The target is small ribosomal subunit protein bS6.

Target sequence: MFDDIPCAIIPESFKSTIVFREDTSIAVKEKQTKAVTELLASRVEPVRNYELVIIFRPELTKEKVDAGVEHVTKTVKERGGNITSVEPWGKRKLAYPIKHQAEGIYNLIKFTAGSQVTKKLNADLRISEDVLRHLIVKIED

Starting minibinder, the first reference: GLEAEVMAEFRARFSPARLTRYVRRNYGRFRRAMARADVDVDEIFRSNGARTDDERVRILGEEAWLFMLLKIRRERRAAQ

The two are predicted to dock like this:
């Protein structure tokens, strides 16, 4: 039973990762775009696209979940970022039990921000008793 | 929805033991992929109190599951 599951999912994920490593050939681009790029590069910190998945304790009320999501969105906005979407996924089973829980309330938050914002969010969510697990990933377009 | 389909397919294909085995076999690749996505895996190990290699592999497997879930969802959404 355990050995019947195909490995197709893993290779596709790593193929995308390998592509990221071969970025070196794009340096020979439009000279006209260079001037615009230099203006944008004068900014102090680059803004990047992120996805945050939060898994809340399954027993939390909607009010507590909404408050946790609001904390994230407020932190992003206050620090110069922008919220792209908030997508509740509802209560779902975990792949592994976490803190003796078999389920969690999933929320996906897409946003743009500087890296100082993601460092703050990671720290806040790590110490939150309402959060079982979270992950913030940088997204390349 | 799409997230439900991806989660159901992923859960059907991976037991915890199977995912841990794949993470162990591909540990360096998972760490590098996550580093490129600005995930600080060593901080995750510290905050979860990982003391052994087995604990690190288990914790990385839990993060790898979320990482793969998000990545597969993005790829399938982009294909629509």
């Amino acid at each position: 039973m355990f050995d019947d599951i195909p490995c197709a999912i893993i290779p596709e994920s790593f193929k995308s990762t390998i592509v990221f490593r071969e970025d070196t050939s794009i340096a020979v681009k439009e000279k006209q775009t260079k001037a615009v790029t230099e203006l944008l590069a004068s900014r102090v910190e680059p803004v990047r696209n992120y996805e945050l998945v939060i898994i809340f304790r399954p027993e939390l009320t909607k009010e507590k979940v909404d408050a946790g999501v609001e904390h994230v969105t407020k932190t992003v906005k206050e620090r110069g970022g922008n919220i792209t979407s908030v997508e509740p996924w509802g209560k779902r089973k975990l792949a592994y039990p976490i803190k003796h829980q078999a389920e969690g309330i999933y929320n996906l938050i897409k946003f743009t921000a500087g890296s100082q914002v993601t460092k703050k969010l990671n720290a806040d969510l790590r110490i939150s008793e309402d959060v079982l697990r979270h992950l913030i990933v940088k997204i390349e377009d | 929805g799409l997230e439900a389909e991806v989660m159901a397919e992923f859960r059907a294909r991976f037991s915890p033991a199977r995912l841990t085995r794949y993470v162990r076999r591909n540990y360096g690749r998972f760490r590098r992929a996550m580093a490129r996505a600005d995930v600080d895996v060593d901080e995750i190990f510290r905050s979860n109190g990982a003391r052994t290699d087995d604990e690190r592999v288990r914790i990385l497997g839990e993060e790898a599951w979320l990482f793969m879930l998000l990545k597969i969802r993005r790829e399938r959404r982009a294909a629509q």

All structures and binding outcomes here are computer predictions, not measurements.

## Step 1: R11→H + F14→W

Binder R11, in helix 1, lies against target K93 and hydrogen-bonds to its backbone; loop residue F14 touches target I10. The predicted verdict is improved binding, and this becomes the reference. H11 keeps only the packing, and W14 finds no steady partner, so the contacts do not explain the gain.

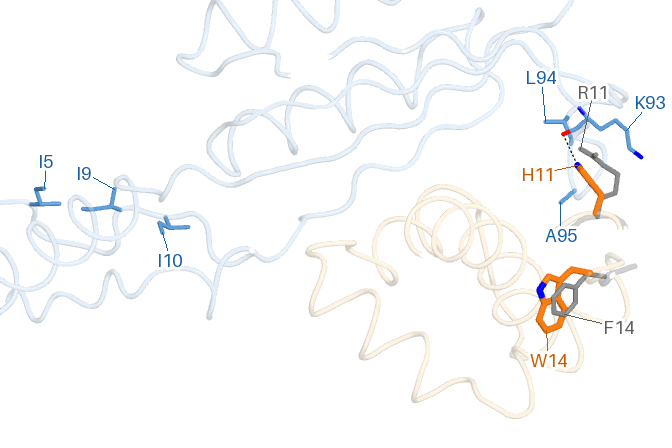
R11→H + F14→W near target I10 and K93, with old side chains gray, new ones orange and target residues blue. In every panel, a dashed line is a polar contact in that particular model; the text goes by what most predictions agree on, which may be fewer bonds.

## Step 2: D38→I

In a binder loop, D38 hydrogen-bonds to target Y50 and forms a salt bridge with target K138. The variant is predicted to be a worse binder than the reference. I38 rests on Y50 and makes a backbone hydrogen bond to target N122 in a shifted pose. The lost carboxylate probably helps anchor this loop.

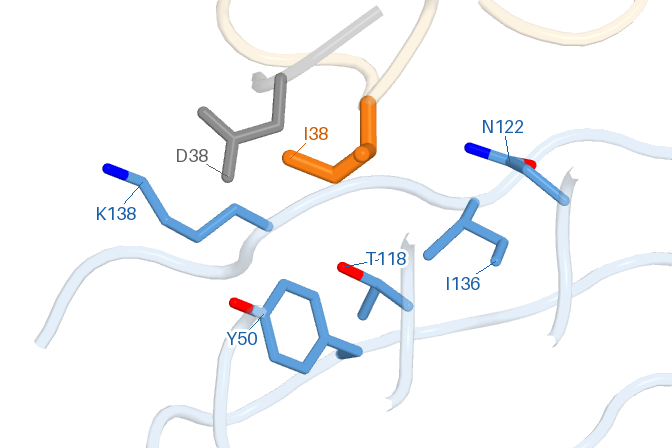
D38→I near target Y50, N122 and K138, with the old binder laid onto the new pose.

## Step 3: R77→A

Binder R77, in helix 4, pairs with target E87 but sits near target K110. With alanine in place, the modelled binding is about as good as the reference's, which stays unchanged. A77 makes no lasting contact; perhaps the lost attraction and the relieved repulsion cancel.

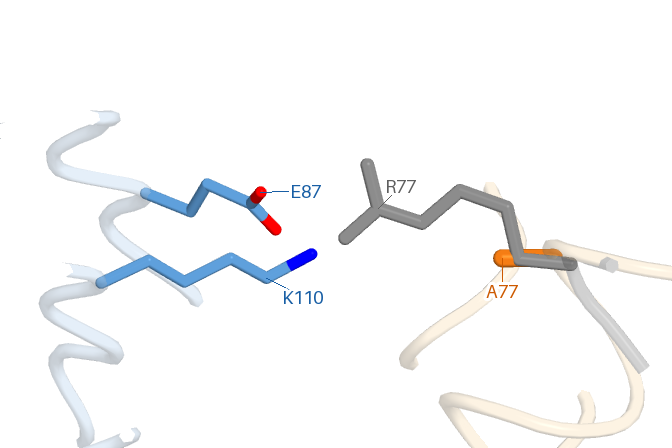
R77→A near target E87 and K110.

## Step 4: E3→Q + A37→K + L66→E

Binder E3 contacts target W89 and R92, A37 bonds backbone to backbone with target K138, and L66 nestles among target V53, I55, R133 and L135. Predicted binding worsens sharply, and the variant cannot be placed reliably. A charge in L66's largely hydrophobic site is the likeliest cause, though that mutation is not isolated.

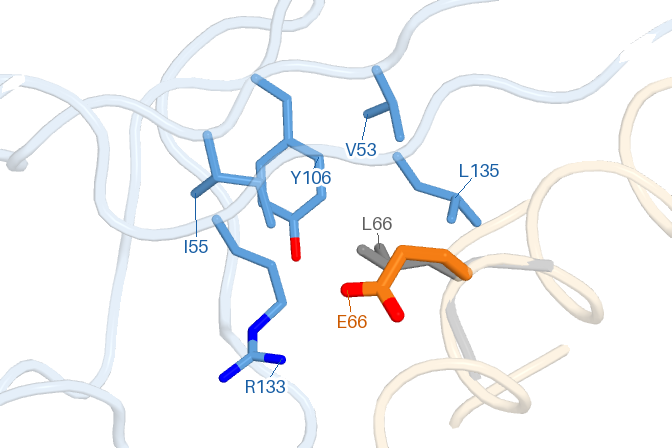
L66→E laid onto the earlier pose, near target V53, I55 and L135.

## Step 5: R77→L

Leucine now replaces the binder arginine beside target E87 and K110. Following this mutation, the binder is expected to hold about as tightly as the reference, which stays. L77 only grazes K110, suggesting, as alanine does, that this position contributes little overall.

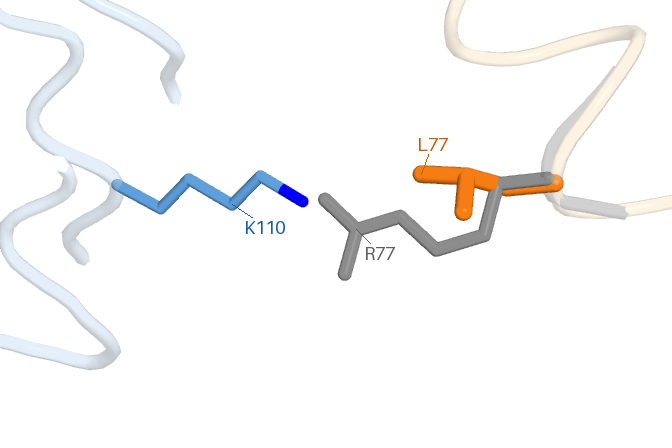
R77→L near target K110, with the old binder laid onto the new pose.

## Step 6: E62→D + L70→V

In binder helix 4, E62 touches target Y96 and salt-bridges target R133, while L70 meets target V53. The computed verdict is greatly reduced binding. D62 has just a backbone hydrogen bond to R133, and V70 touches target V137 instead. Both side chains are shorter, so lost reach at either could be responsible.

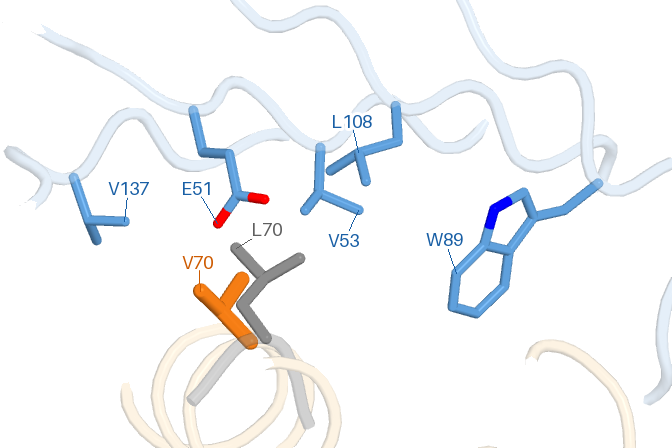
L70→V near target V53 and V137.

## Step 7: R73→Y

Binder R73, in helix 4, salt-bridges target E87 and lies on target W89, close to target K110. With tyrosine in place, the target is predicted to be engaged better, making this the reference. Y73 hydrogen-bonds to E87 and packs against target W89 and L108. A neutral ring plausibly supplies both packing and a polar bond without repelling K110.

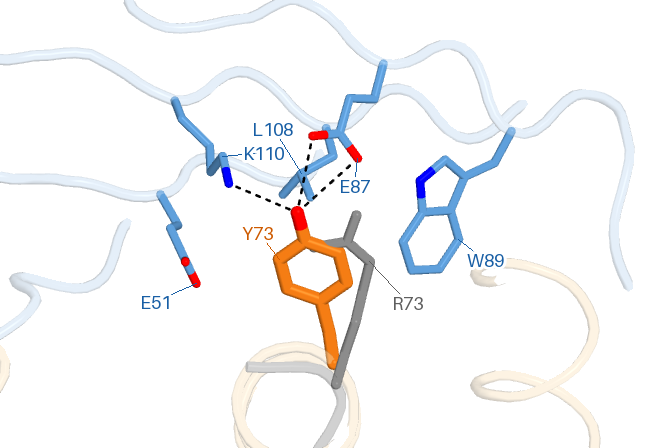
R73→Y among target E87, W89, L108 and K110.

## Step 8: D38→I + L69→Y + R77→Y

Binder D38 holds target Y50 and K138, L69 touches target W89, and R77 neighbours target K110. Computed binding falls steeply, with no dependable pose. D38→I is already unfavourable alone, and the two bulky tyrosines may add to the cost.

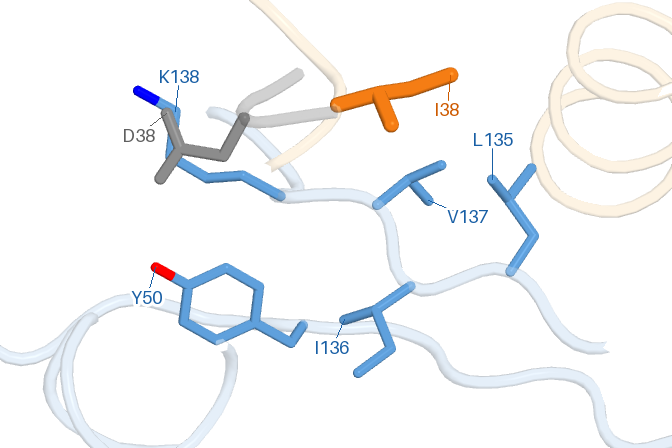
D38→I laid onto the earlier pose, near target Y50 and K138.

## Step 9: Y22→F + Y73→R + A79→L

Binder Y22 and A79 have no steady partners, whereas Y73 contacts target E87, W89 and L108. Following these mutations, the binder is expected to hold less tightly. F22 and L79 remain unengaged. R73 reaches the same partners as tyrosine but restores positive charge beside target K110, which probably undoes step 7.

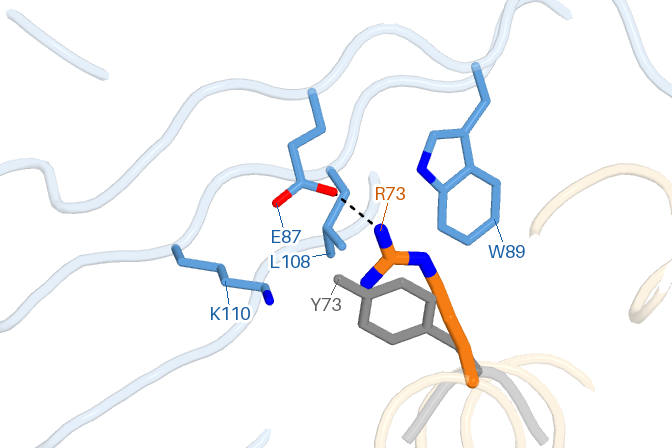
Y73→R near target E87, W89 and K110, with the old binder laid onto the new pose.

## Step 10: E63→M

Binder E63, in helix 4, forms a salt bridge with target R133. The predicted verdict is essentially unchanged binding, so the reference stands. M63 lies against target R133 and L135, and this packing apparently makes up for the ion pair.

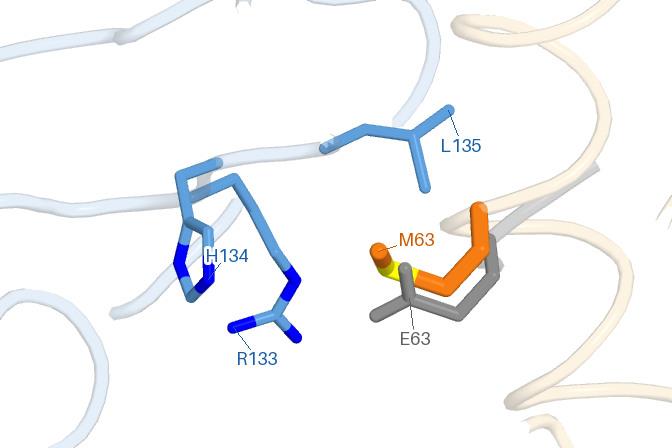
E63→M near target R133 and L135.

## Step 11: L69→P + Y73→E

Binder L69 and Y73 both rest on target W89, with Y73 also reaching target E87 and L108. The variant is modelled as a far worse binder. Neither new residue holds a contact, and the pose moves. Proline may distort helix 4 and glutamate may repel E87; their shares cannot be separated.

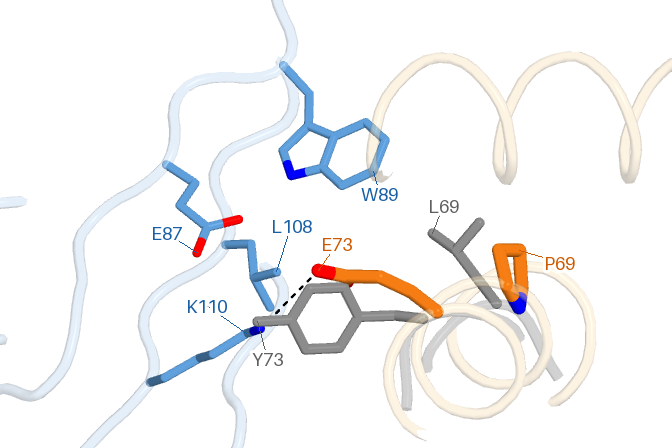
L69→P + Y73→E near target E87 and W89, with the old binder laid onto the new pose.

## Step 12: E3→R + A4→S + M7→E

In binder helix 1, E3 touches target W89 and salt-bridges target R92, which A4 grazes. Binder M7 packs against target W89, R92 and Y106. With these mutations in place, predicted engagement is far poorer. S4 changes little, R3 puts like charge beside R92, and E7 pairs with R92 but leaves both aromatic rings. The new salt bridge seemingly cannot repay the repulsion and lost packing.

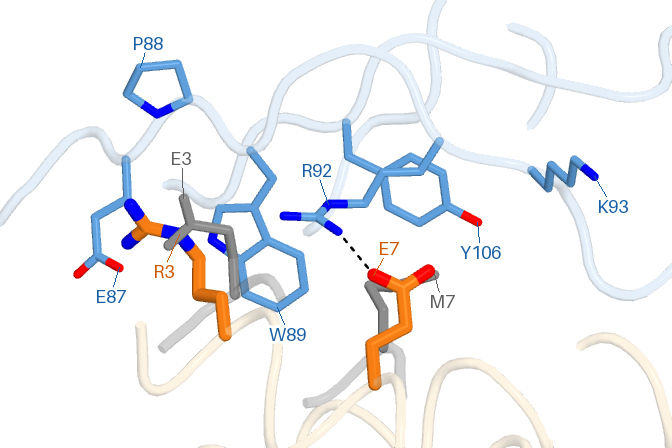
E3→R + M7→E near target W89, R92 and Y106.

## Step 13: L69→Y

Binder L69, which faces target W89 from helix 4, now changes alone. Predicted binding worsens. Y69 still touches W89, but binder M7 loses target R92 and binder Y73 loses target L108, suggesting that the larger ring crowds its neighbours.

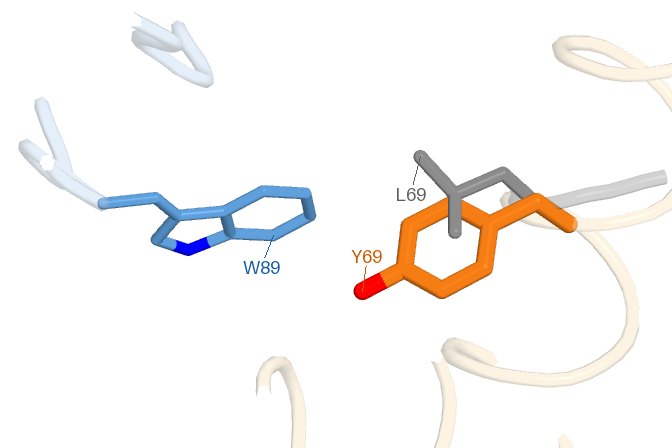
L69→Y beside target W89, with the old binder laid onto the new pose.

## Step 14: R29→L + E63→I + W65→F

Binder R29, in helix 2, has no steady partner. In helix 4, E63 pairs with target R133, and W65 spans target I55, L94, A95, Y96 and Y106. Following these mutations, the binder is expected to hold more tightly, and becomes the reference.

L29 remains unengaged, I63 brushes target R133 and L135, and F65 keeps A95 and Y106. The pose shifts: binder N48 hydrogen-bonds to R133 and binder R58 reaches target Y96 and P97, while binder S47 loses its hydrogen bond to target R126. This reseating may explain the gain, but no single mutation can take the credit.

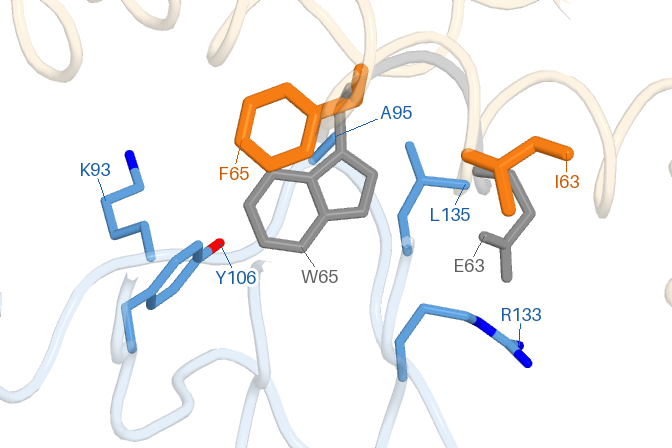
E63→I + W65→F near target A95, Y106, R133 and L135, with the old binder laid onto the new pose.

## Step 15: R58→A + G61→A

In binder helix 4, R58 lies on target Y96 and hydrogen-bonds to the backbone of target P97; G61 skims Y96. The computed verdict is roughly unchanged binding, and the reference stays. A58 loses both contacts, but A61 now packs against Y96, possibly compensating.

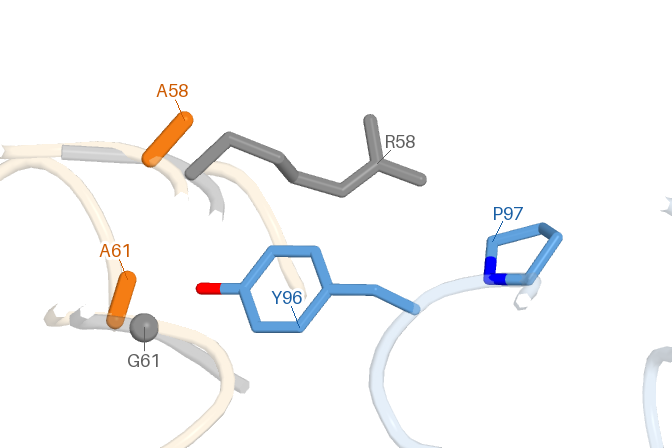
R58→A + G61→A near target Y96 and P97.

## Step 16: T20→F + A37→Q

In binder helix 2, T20 hydrogen-bonds to target Y96 through side chain and backbone, and A37 bonds to the backbone of target K138. The variant is predicted to be a worse binder. Q37 adds a hydrogen bond to K138's backbone, F20 trades its side-chain bond for packing, and binder R58 loses target Y96 and P97. Disturbance around Y96 is a plausible cause, although neither mutation is isolated.

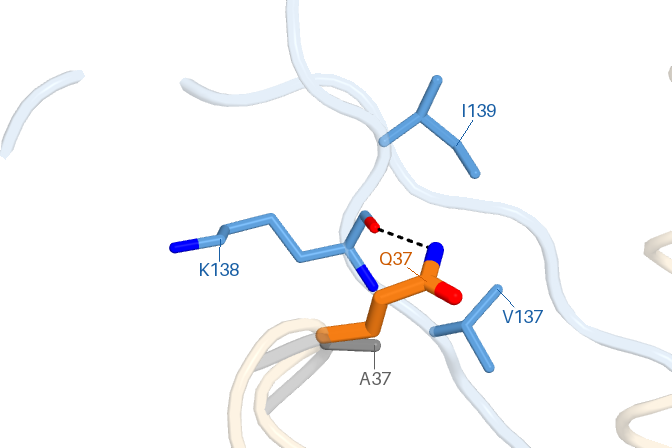
A37→Q near target V137, K138 and I139.

## Step 17: S47→E + G61→S

Binder S47, in helix 3, touches target R126, and G61 grazes target Y96. With both mutations in place, predicted engagement about matches the reference, which is kept. E47 salt-bridges R126 and S61 packs against Y96. Binder E43 loses its packing on R126 and binder E62 loses target I98, perhaps offsetting those gains.

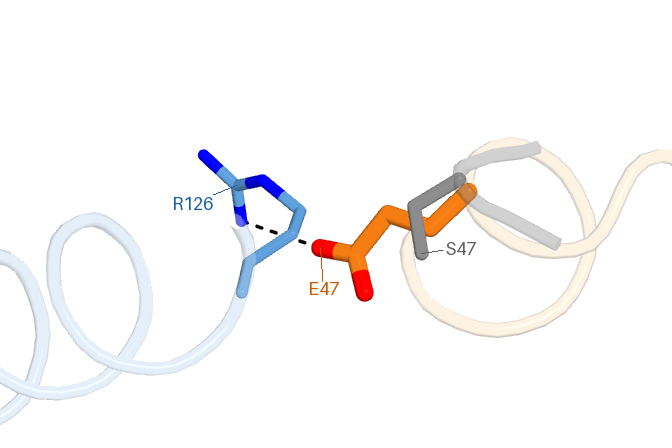
S47→E beside target R126.

## What bS6 wants from a binder

The best design carries R11→H + F14→W + R29→L + E63→I + W65→F + R73→Y. It is predicted to bind far better than the start, with a confidently modelled interface.

Final sequence: GLEAEVMAEFHARWSPARLTRYVRRNYGLFRRAMARADVDVDEIFRSNGARTDDERVRILGEIAFLFMLLKIYRERRAAQ

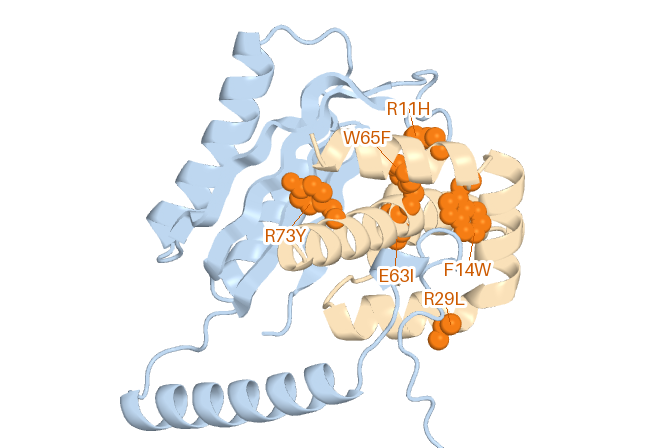
The final complex, with the target pale blue, the binder pale orange and side chains that differ from the start as orange spheres.

The predictions favor a hydrophobic face on binder helix 4: leucines at 66 and 70 over target V53, I55, L135 and V137, and phenylalanine at 65 against target A95 and Y106. Around target W89 they favor binder M7, leucine over tyrosine at 69, and tyrosine over arginine at 73.

At the edges, they favor keeping the binder's polar anchors: D38 to target K138, E62 to target R133, E3 to target R92, and T20 to target Y96. Only D38 among these is tested alone, and the evidence at 7, 65, 66 and 70 likewise comes from combined mutations.

Binder positions 63 and 77 tolerate the substitutions tried, as do 47, 58 and 61 in pairs. The predictions argue against charges on the hydrophobic face, like charges facing each other at 3 or 73, shortening 62 and 70 together, and proline within helix 4.